# Editing a minibinder against a Streptomyces anti-sigma factor antagonist

The target is an anti-sigma factor antagonist from Streptomyces.

Target sequence: MIPLPHSPFTLTVEAGPGTVRLHLVGDLDYDTSDELAQHADQCLDTHPDLQDLRLDCTGLRFCDSTGISTLLMIHRKATARNVRLHLDSSPPFLERVLNTTGIRQLFSPAHTSQERDEQASPRDDTL

Starting binder: SIENLTVKDLVTPEELKEEKRKYRKHAKKFVDYLRKNGVDVTEEDIDDPKKLALIFLRMLYYKAKEIGGKAMEKIVERLKKKIEVLEQ

Folding the sequences together gives this model.
């Protein structure tokens, strides 16, 4: 449990034909959610031919209700533009909350066929 | 009991421990944000798993209501029901 404490949020953008991928690393909370929302807005505005917006959550370590609230807003804006919003590699804690609240139904299924092979990555690196 | 299950479905005990540690570090910002959004909260609530779960649900409920639209109606109803169950 190394990079717990000062979790700065890093967002990188990877654009391709009809698809934009946002790589999320760190904590999605009150201070960082605005950055994600603004980048998503820019992607939707500057790519009128966009079909898929993919949030890569491989590096996501924390997401609370403010983070999920932002995902709701991004979904609404993507849907207004006929863009599918995906949560790729979402961690188990996020998937559980999304299922329990019913919010998961808003997002397109991720490429998860290989996730079961890798689900046994126990992150118990505690001291 | 299903109340127990509802809390676990939102936040596991290990996740609660991590959230508690983070919220204590940023308690002022977290509490101020919640109060600004109409969620009545104190710093002591951060240590109570049931209250944290309610805070979590209420924040989502409020935001979903603000966003509105057909897709949000189902989510708002589910969140309202979960809040009512957990408050019992």
């Amino acid at each position: 449990m190394i990079p717990l404490p000062h979790s700065p949020f890093t967002l990188t953008v990877e654009a391709g034909p009809g698809t934009v991928r946002l790589h999320l690393v760190g904590d999605l909370d009150y201070d960082t959610s605005d950055e994600l929302a603004q980048h998503a807005d820019q992607c939707l505005d500057t790519h009128p031919d966009l079909q898929d917006l993919r949030l890569d959550c491989t590096g996501l370590r924390f997401c609370d209700s403010t983070g999920i609230s932002t995902l709701l807003m991004i979904h609404r804006k993507a849907t207004a533009r006929n863009v599918r919003l995906h949560l790729d590699s979402s961690p188990p804690f996020l998937e559980r909350v999304l299922n329990t609240t019913g919010i998961r139904q808003l997002f397109s299924p991720a490429h998860t066929s290989q996730e079961r092979d890798e689900q046994a990555s126990p992150r118990d690196d505690t001291l | 009991s299903i109340e127990n299950l509802t809390v676990k479905d939102l936040v596991t005990p290990e996740e609660l421990k991590e959230e508690k540690r983070k919220y204590r570090k940023h308690a002022k910002k977290f509490v101020d944000y919640l109060r600004k959004n109409g969620v009545d909260v104190t710093e002591e609530d951060i240590d109570d798993p049931k209250k944290l779960a309610l805070i979590f649900l209420r924040m989502l409920y409020y935001k979903a209501k603000e966003i509105g639209g057909k897709a949000m109606e189902k989510i708002v109803e589910r969140l309202k029901k979960k809040i009512e169950v957990l408050e019992q």

All structures and binding effects here are model predictions, so experiments might show something different.

## Design 1: histidine in place of Leu79

Binder Leu79, in helix 4, rests against target Thr101. Basically, histidine here pushes predicted binding sharply downward from the parent (the best design so far, here the starting binder), which stays.

His79 still reaches target Thr101, but nearby contacts shift, and binder Lys82 leaves target Thr100. A polar ring probably fits this spot less well than leucine.

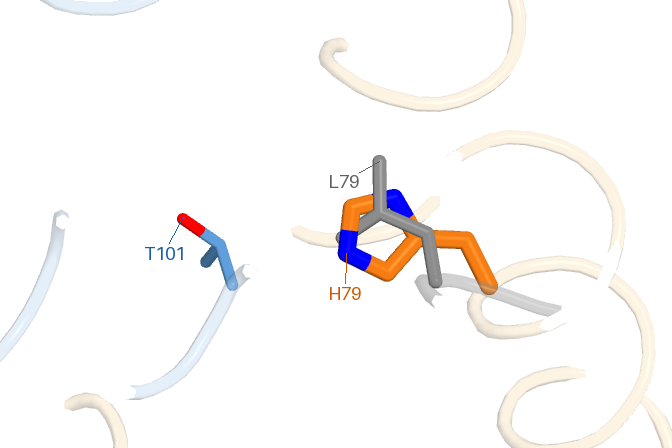
Histidine in place of Leu79 beside target Thr101, with the old side chain gray, the new one orange and the target blue. Only one of the repeated predictions is pictured each time, with dashes for its possible hydrogen bonds; a bond that most other predictions lack is treated as absent in the text.

## Design 2: leucine in place of Tyr23, isoleucine in place of Lys63

Binder Tyr23, in helix 1, hydrogen-bonds to target Asp64, while binder Lys63, in helix 3, lies against target Ser69. The predicted outcome for this pair is a large loss of affinity, and neither edit is kept.

No reliable bound structure emerges. Both edits remove polar groups facing polar target residues, a plausible cause, though their effects cannot be separated.

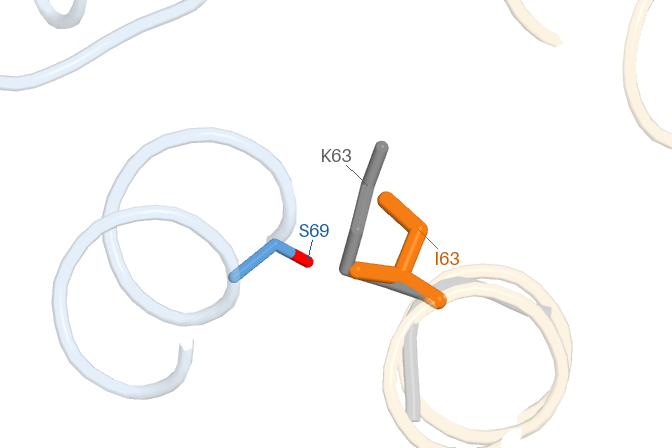
Isoleucine in place of Lys63, with target Ser69.

## Design 3: valine in place of Met72, leucine in place of Lys82

In binder helix 4, Met72 touches target Leu106 and Lys82 touches target Thr100. Relative to the parent, these edits are predicted to benefit binding, and both are carried forward.

Val72 keeps the contact with target Leu106, and Leu82 spans target Thr100 and Thr101. Leucine may cover the threonine methyl groups better than lysine does, but neither edit is tested alone.

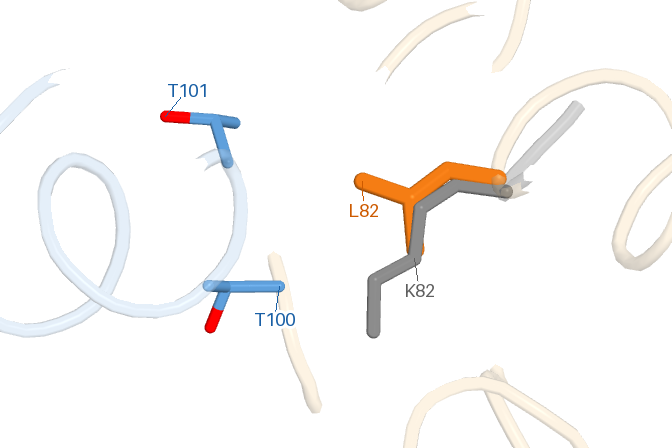
Leucine in place of Lys82, with target Thr100 and Thr101.

## Design 4: histidine in place of Glu66

Glu66, in binder helix 3, has no stable contact with the target. Histidine here moves modelled binding downward, so the parent stays.

His66 finds no steady partner either, and binder Ile75 loses touch with target Gly102. The contacts offer no clear explanation.

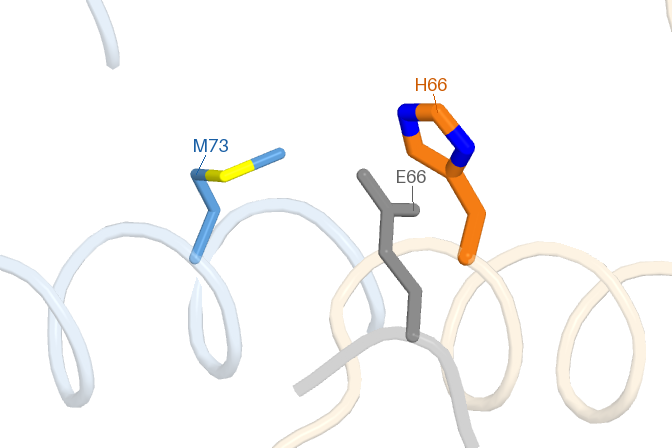
Histidine in place of Glu66, with target Met73.

## Design 5: serine in place of His26, leucine in place of Met59

Binder His26, in helix 1, grazes target Tyr30, and binder Met59, in helix 3, lies over target Ser65 and Ser69. The prediction for the pair is a loss of affinity, and both edits are dropped.

Ser26 has no lasting target contact. Leu59 keeps both serines and adds target Thr66, while binder Leu60 leaves target Ser65. Branching at position 59 may disturb the local fit, or the missing histidine ring may matter.

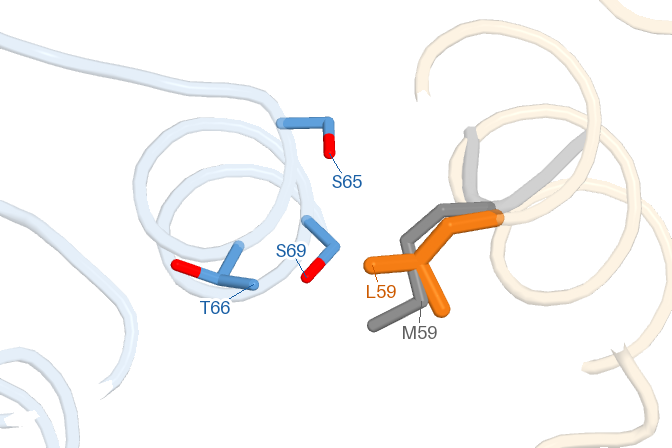
Leucine in place of Met59, with target Ser65, Thr66 and Ser69.

## Design 6: tyrosine in place of Lys22, glutamine in place of Arg78

Binder Lys22, in helix 1, forms salt bridges with target Asp27 and Asp29 and leans on target Phe62. Binder Arg78, in helix 4, hydrogen-bonds to the backbone of target Thr100 and touches target Thr101. Together the edits are expected to be detrimental to binding, so the parent stands.

Gln78 preserves the arginine's contacts. Tyr22 hydrogen-bonds to target Asp29 and still meets target Phe62, but the salt bridges go. Lost charge, added bulk or contact shifts elsewhere could each contribute.

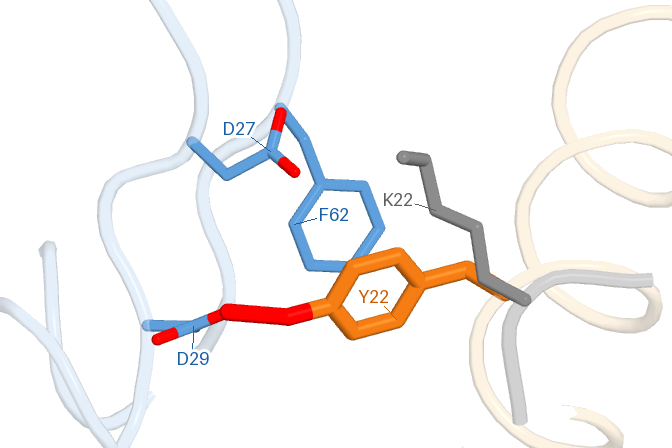
Tyrosine in place of Lys22, with target Asp27, Asp29 and Phe62 and the old binder laid onto the new pose.

## Design 7: glutamine in place of Glu19, glutamate in place of Lys74

Binder Glu19, in helix 1, sits against target Phe62, while binder Lys74, in helix 4, has no regular partner. Basically, these edits leave predicted binding about where it was, and neither is adopted.

Gln19 still meets target Phe62, and Glu74 stays out of contact. Packing against that ring probably needs no negative charge.

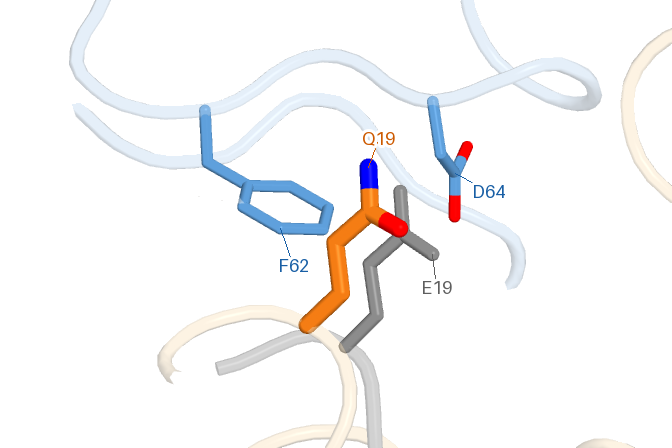
Glutamine in place of Glu19, with target Phe62 and Asp64.

## Design 8: glutamate in place of Asp47

Asp47 lies in binder helix 2, away from the target. The computed outcome is a loss of affinity, so aspartate stays.

Glu47 makes no steady target contact either, and the interface does not explain the result.

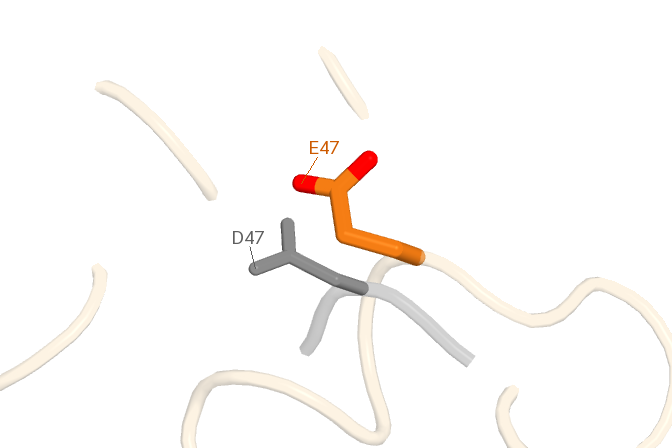
Glutamate in place of Asp47, with no target residue near enough to draw.

## Design 9: serine in place of Leu60, threonine in place of Arg78

Binder Leu60, in helix 3, nestles among target Ser65, Ile68 and Ile103, while binder Arg78 engages target Thr100 and Thr101. Compared with the parent, the pair is predicted to be severely detrimental to binding and is discarded.

The complex cannot be modelled with confidence. Serine probably leaves the target's isoleucines poorly covered, and threonine, a weak helix former, may add to the damage.

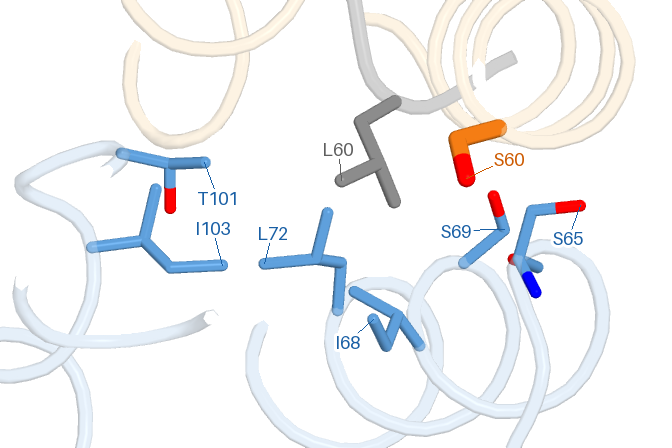
Serine in place of Leu60, with target residues including Ser65, Ile68 and Ile103.

## Design 10: leucine in place of Ala71, lysine in place of Leu79

In binder helix 4, Ala71 brushes target Leu106 and Leu79 rests on target Thr101. These edits push predicted binding far downward, and the parent is retained.

There is no dependable pose to inspect. Lysine may bury a charge, which would fit the poor showing of polar histidine at position 79, but crowding from Leu71 is also possible.

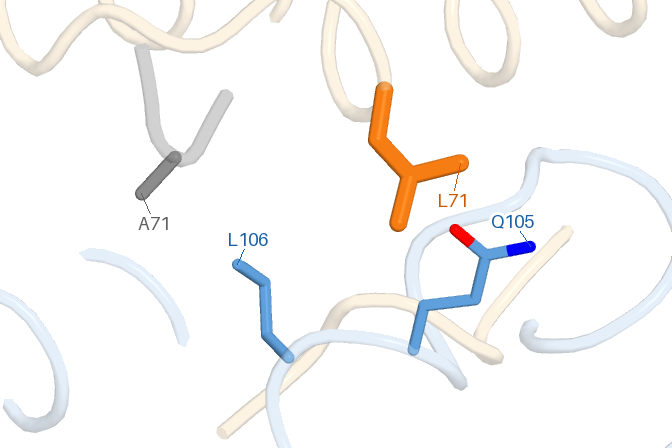
Leucine in place of Ala71, with target Gln105 and Leu106 and the variant laid onto the parent's pose.

## Design 11: valine in place of Lys22

Binder Lys22 pairs with target Asp27 and Asp29 and touches target Phe62. For valine, the predicted outcome is essentially no change in affinity, and lysine stays.

Val22 lies against target Asp29 and Phe62. Among other shifts, binder Arg21 picks up a salt bridge to target Asp27, which may compensate. Losing the lysine's charge is therefore unlikely to explain design 6 by itself.

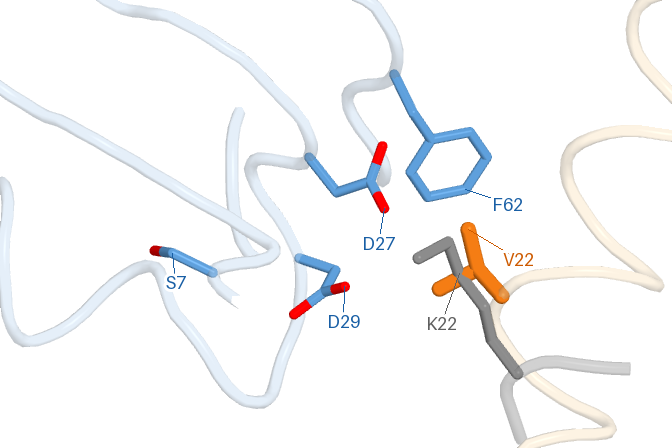
Valine in place of Lys22, with target Ser7, Asp27, Asp29 and Phe62.

## Design 12: phenylalanine in place of Lys25, aspartate in place of Glu66

Binder Lys25, in helix 1, skims target Pro5 and His6, and binder Glu66 has no steady partner. The pair is expected to weaken binding relative to the parent and is not kept.

Phe25 settles against target Pro5, while Asp66 remains unengaged. Losing a positive charge near the target's acidic loop, or aspartate's low helix propensity, may outweigh the new packing.

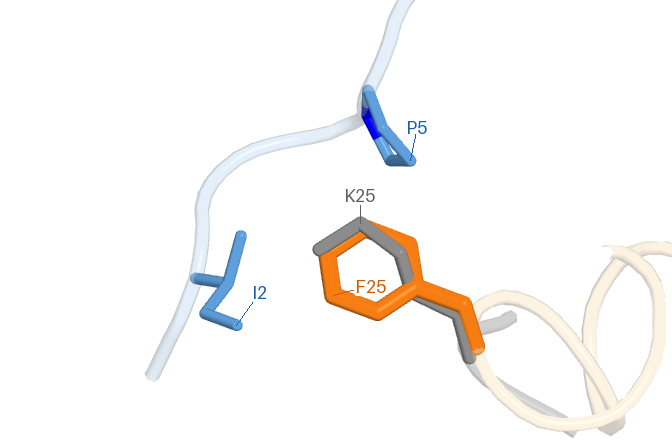
Phenylalanine in place of Lys25, with target Ile2 and Pro5 and the old binder laid onto the new pose.

## Design 13: isoleucine in place of Met59

Binder Met59 stretches across target Ser65 and Ser69. Basically, isoleucine sends modelled binding downward, so methionine remains.

Ile59 reaches only target Ser65. Reach may not be the whole story, since leucine keeps both serines in design 5, which also falls behind. This surface may prefer a flexible, unbranched chain.

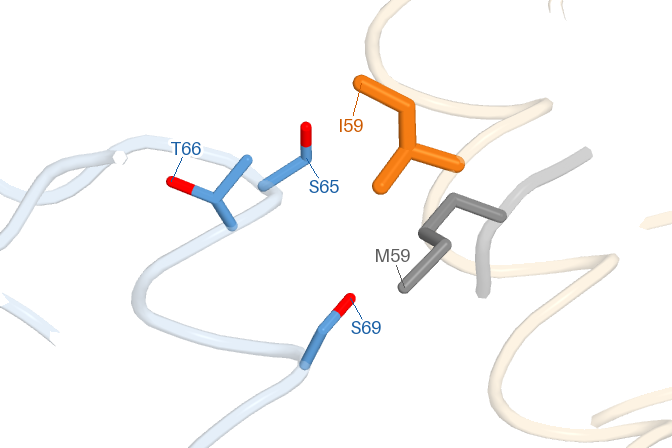
Isoleucine in place of Met59, with target Ser65, Thr66 and Ser69.

## Design 14: phenylalanine in place of Val11

Val11, in the binder loop before helix 1, makes glancing contact with target Arg96. The predicted outcome is a gain of affinity, and this design becomes the parent.

Phe11 itself only brushes target Arg96 and Val97. Elsewhere, binder Tyr23 gains a hydrogen bond to target Ser65, binder Lys25 a salt bridge to target Asp31, and binder His26 packing against target Tyr30. Binder Tyr33 leaves target Tyr30 and Thr66, and binder Phe56 leaves target Ile68. The larger ring may act indirectly, by changing how helix 1 sits.

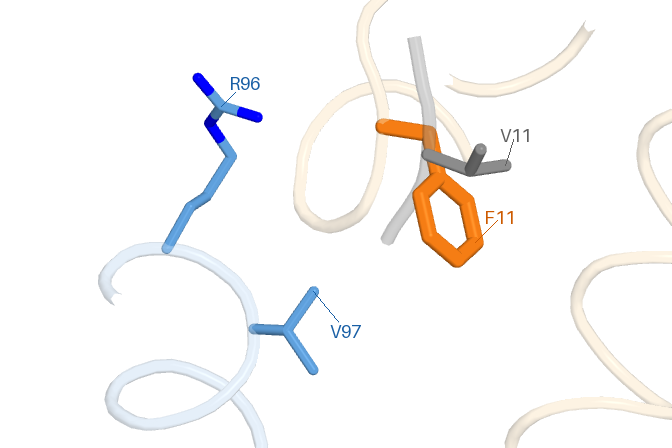
Phenylalanine in place of Val11, with target Arg96 and Val97.

## Design 15: valine in place of Ile67

Binder Ile67, at the end of helix 3, contacts target Leu72, Met73 and Arg76, and its backbone hydrogen-bonds to that arginine. Against the new parent, valine is predicted to be about neutral for binding and is not adopted.

Val67 keeps all these contacts, suggesting that isoleucine's extra carbon is dispensable.

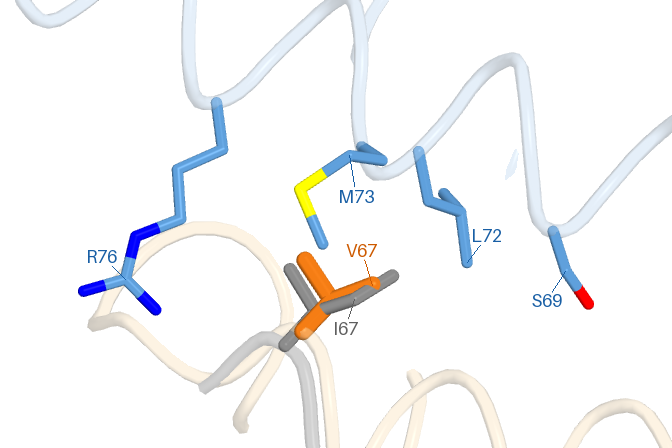
Valine in place of Ile67, with target Ser69, Leu72, Met73 and Arg76.

## Design 16: tyrosine in place of Phe30

Binder Phe30, in helix 1, rests against the target's Tyr30. The edit hardly moves predicted binding, so the parent stays.

The binder's new tyrosine keeps that contact and hydrogen-bonds to target Thr66. The bond may only repay the cost of taking the hydroxyl out of water.

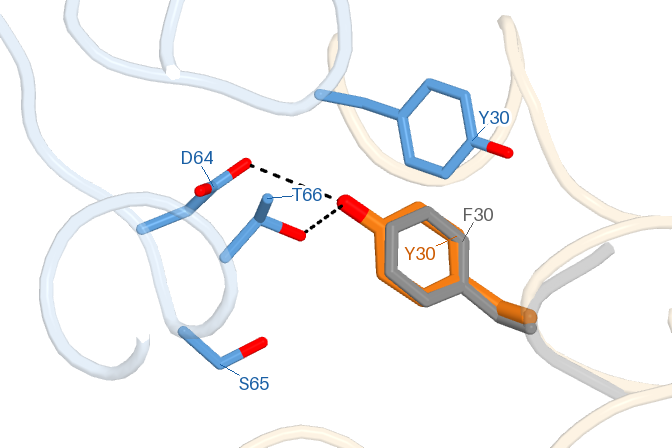
Tyrosine in place of binder Phe30, with target Tyr30, Asp64, Ser65 and Thr66.

## Design 17: threonine in place of Asp9, serine in place of Leu60

Asp9, in the binder's opening loop, makes a backbone hydrogen bond to target Thr100, and binder Leu60 touches target Ser65 and Ile68. The computed result is a loss of affinity, and neither edit is kept.

Thr9 only grazes target Arg96 and Thr100, and Ser60 scarcely reaches the leucine's former partners. Both designs containing Ser60 fall behind, which points to lost hydrophobic packing, although each carries a second edit.

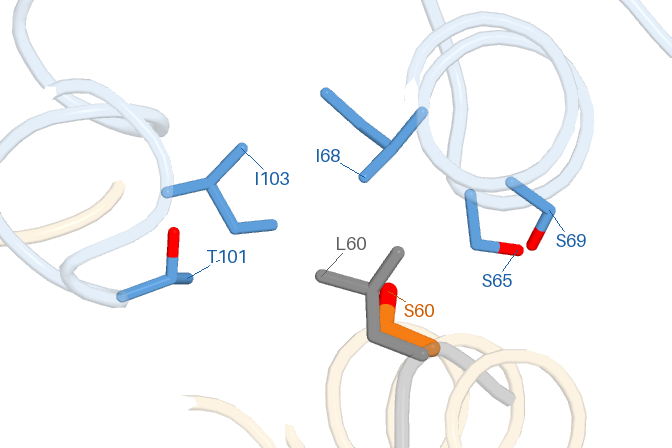
Serine in place of Leu60, with target Ser65, Ile68, Ser69, Thr101 and Ile103.

## Design 18: glutamine in place of Glu15, serine in place of Arg78

Binder Glu15, in helix 1, touches target Phe93 and forms a salt bridge with target Arg96. Binder Arg78 bonds to the backbone of target Thr100 and lies along target Thr101. The pair is expected to be roughly neutral for binding, and the parent stands.

Gln15 keeps target Phe93 but loses the salt bridge, and Ser78 bonds to the backbone of target Thr101. Binder Lys8 gains a backbone hydrogen bond to target Arg96, so replacement bonds may offset the losses.

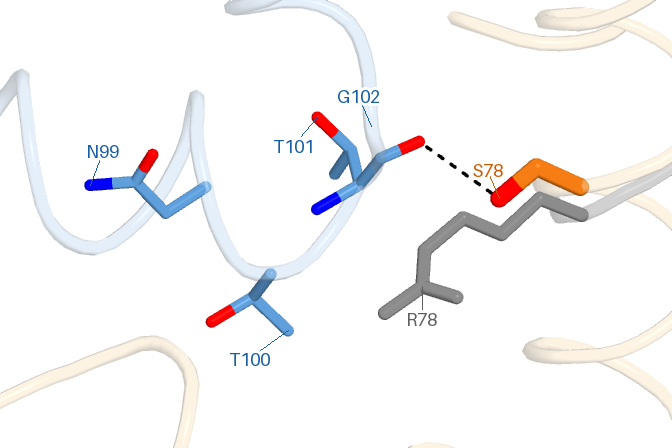
Serine in place of Arg78, with target Asn99, Thr100, Thr101 and Gly102.

## Design 19: histidine in place of Glu19

Binder Glu19 leans on target Phe62. Basically, histidine pushes predicted binding neither up nor down, and glutamate stays.

His19 touches target Phe62 and Asp64. As with glutamine earlier, the position seems tolerant of side chains that keep the ring contact.

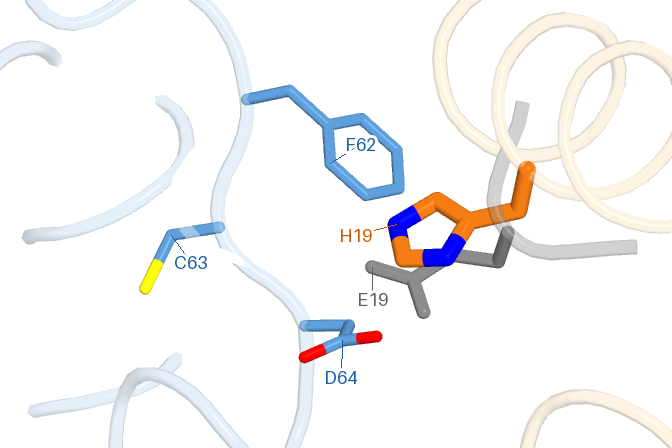
Histidine in place of Glu19, with target Phe62, Cys63 and Asp64.

## What this target wants from a binder

The best overall is design 14, with phenylalanine in place of Val11, valine in place of Met72 and leucine in place of Lys82. It is predicted to bind far better than the starting binder, and its interface is modelled with confidence.

Final binder: SIENLTVKDLFTPEELKEEKRKYRKHAKKFVDYLRKNGVDVTEEDIDDPKKLALIFLRMLYYKAKEIGGKAVEKIVERLKKLIEVLEQ

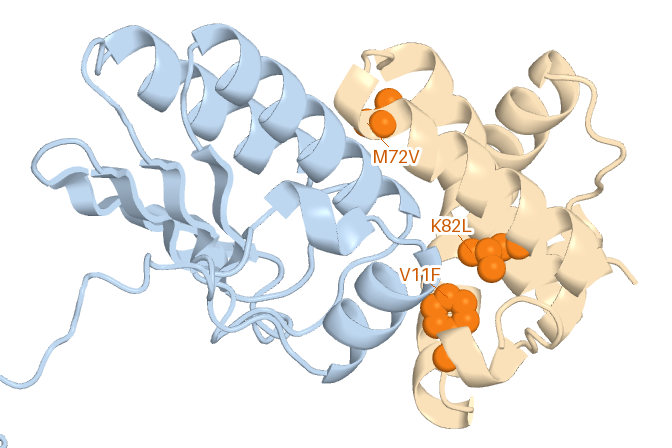
The whole final complex, with the target pale blue, the binder pale orange and side chains that differ from the start as orange spheres.

The predictions favor hydrophobic side chains where binder helices 3 and 4 meet the target's helices. Binder Phe56 and Leu60 cover the area around target Ser65, Ile68 and Val97, while isoleucine or valine at binder position 67 meets target Leu72, Met73 and Arg76. Binder Ile75 lies against target Ile103 and Leu106, and binder Leu79 and Leu82 cover target Thr100 and Thr101 between them, with Leu82 tested only alongside Val72. Methionine is favored at binder position 59, and phenylalanine at 11 despite little direct contact.

Along binder helix 1, the favored design is more polar. Its Lys22 and Lys25 face target Asp27, Asp29 and Asp31, its Tyr23 hydrogen-bonds to target Ser65, and its His26 and Phe30 rings meet target Tyr30. Binder positions 15, 19, 22 and 30 tolerate some change, as does 78 in helix 4, and an extra polar contact need not improve predicted affinity.

The predictions argue against polar side chains at binder position 79 and branched ones at 59. Less certainly, because the edits come in pairs, they also argue against serine at 60 and against making both 23 and 63 aliphatic. Even positions without steady target contacts deserve care, since single edits at binder Asp47 and Glu66 each lower predicted binding.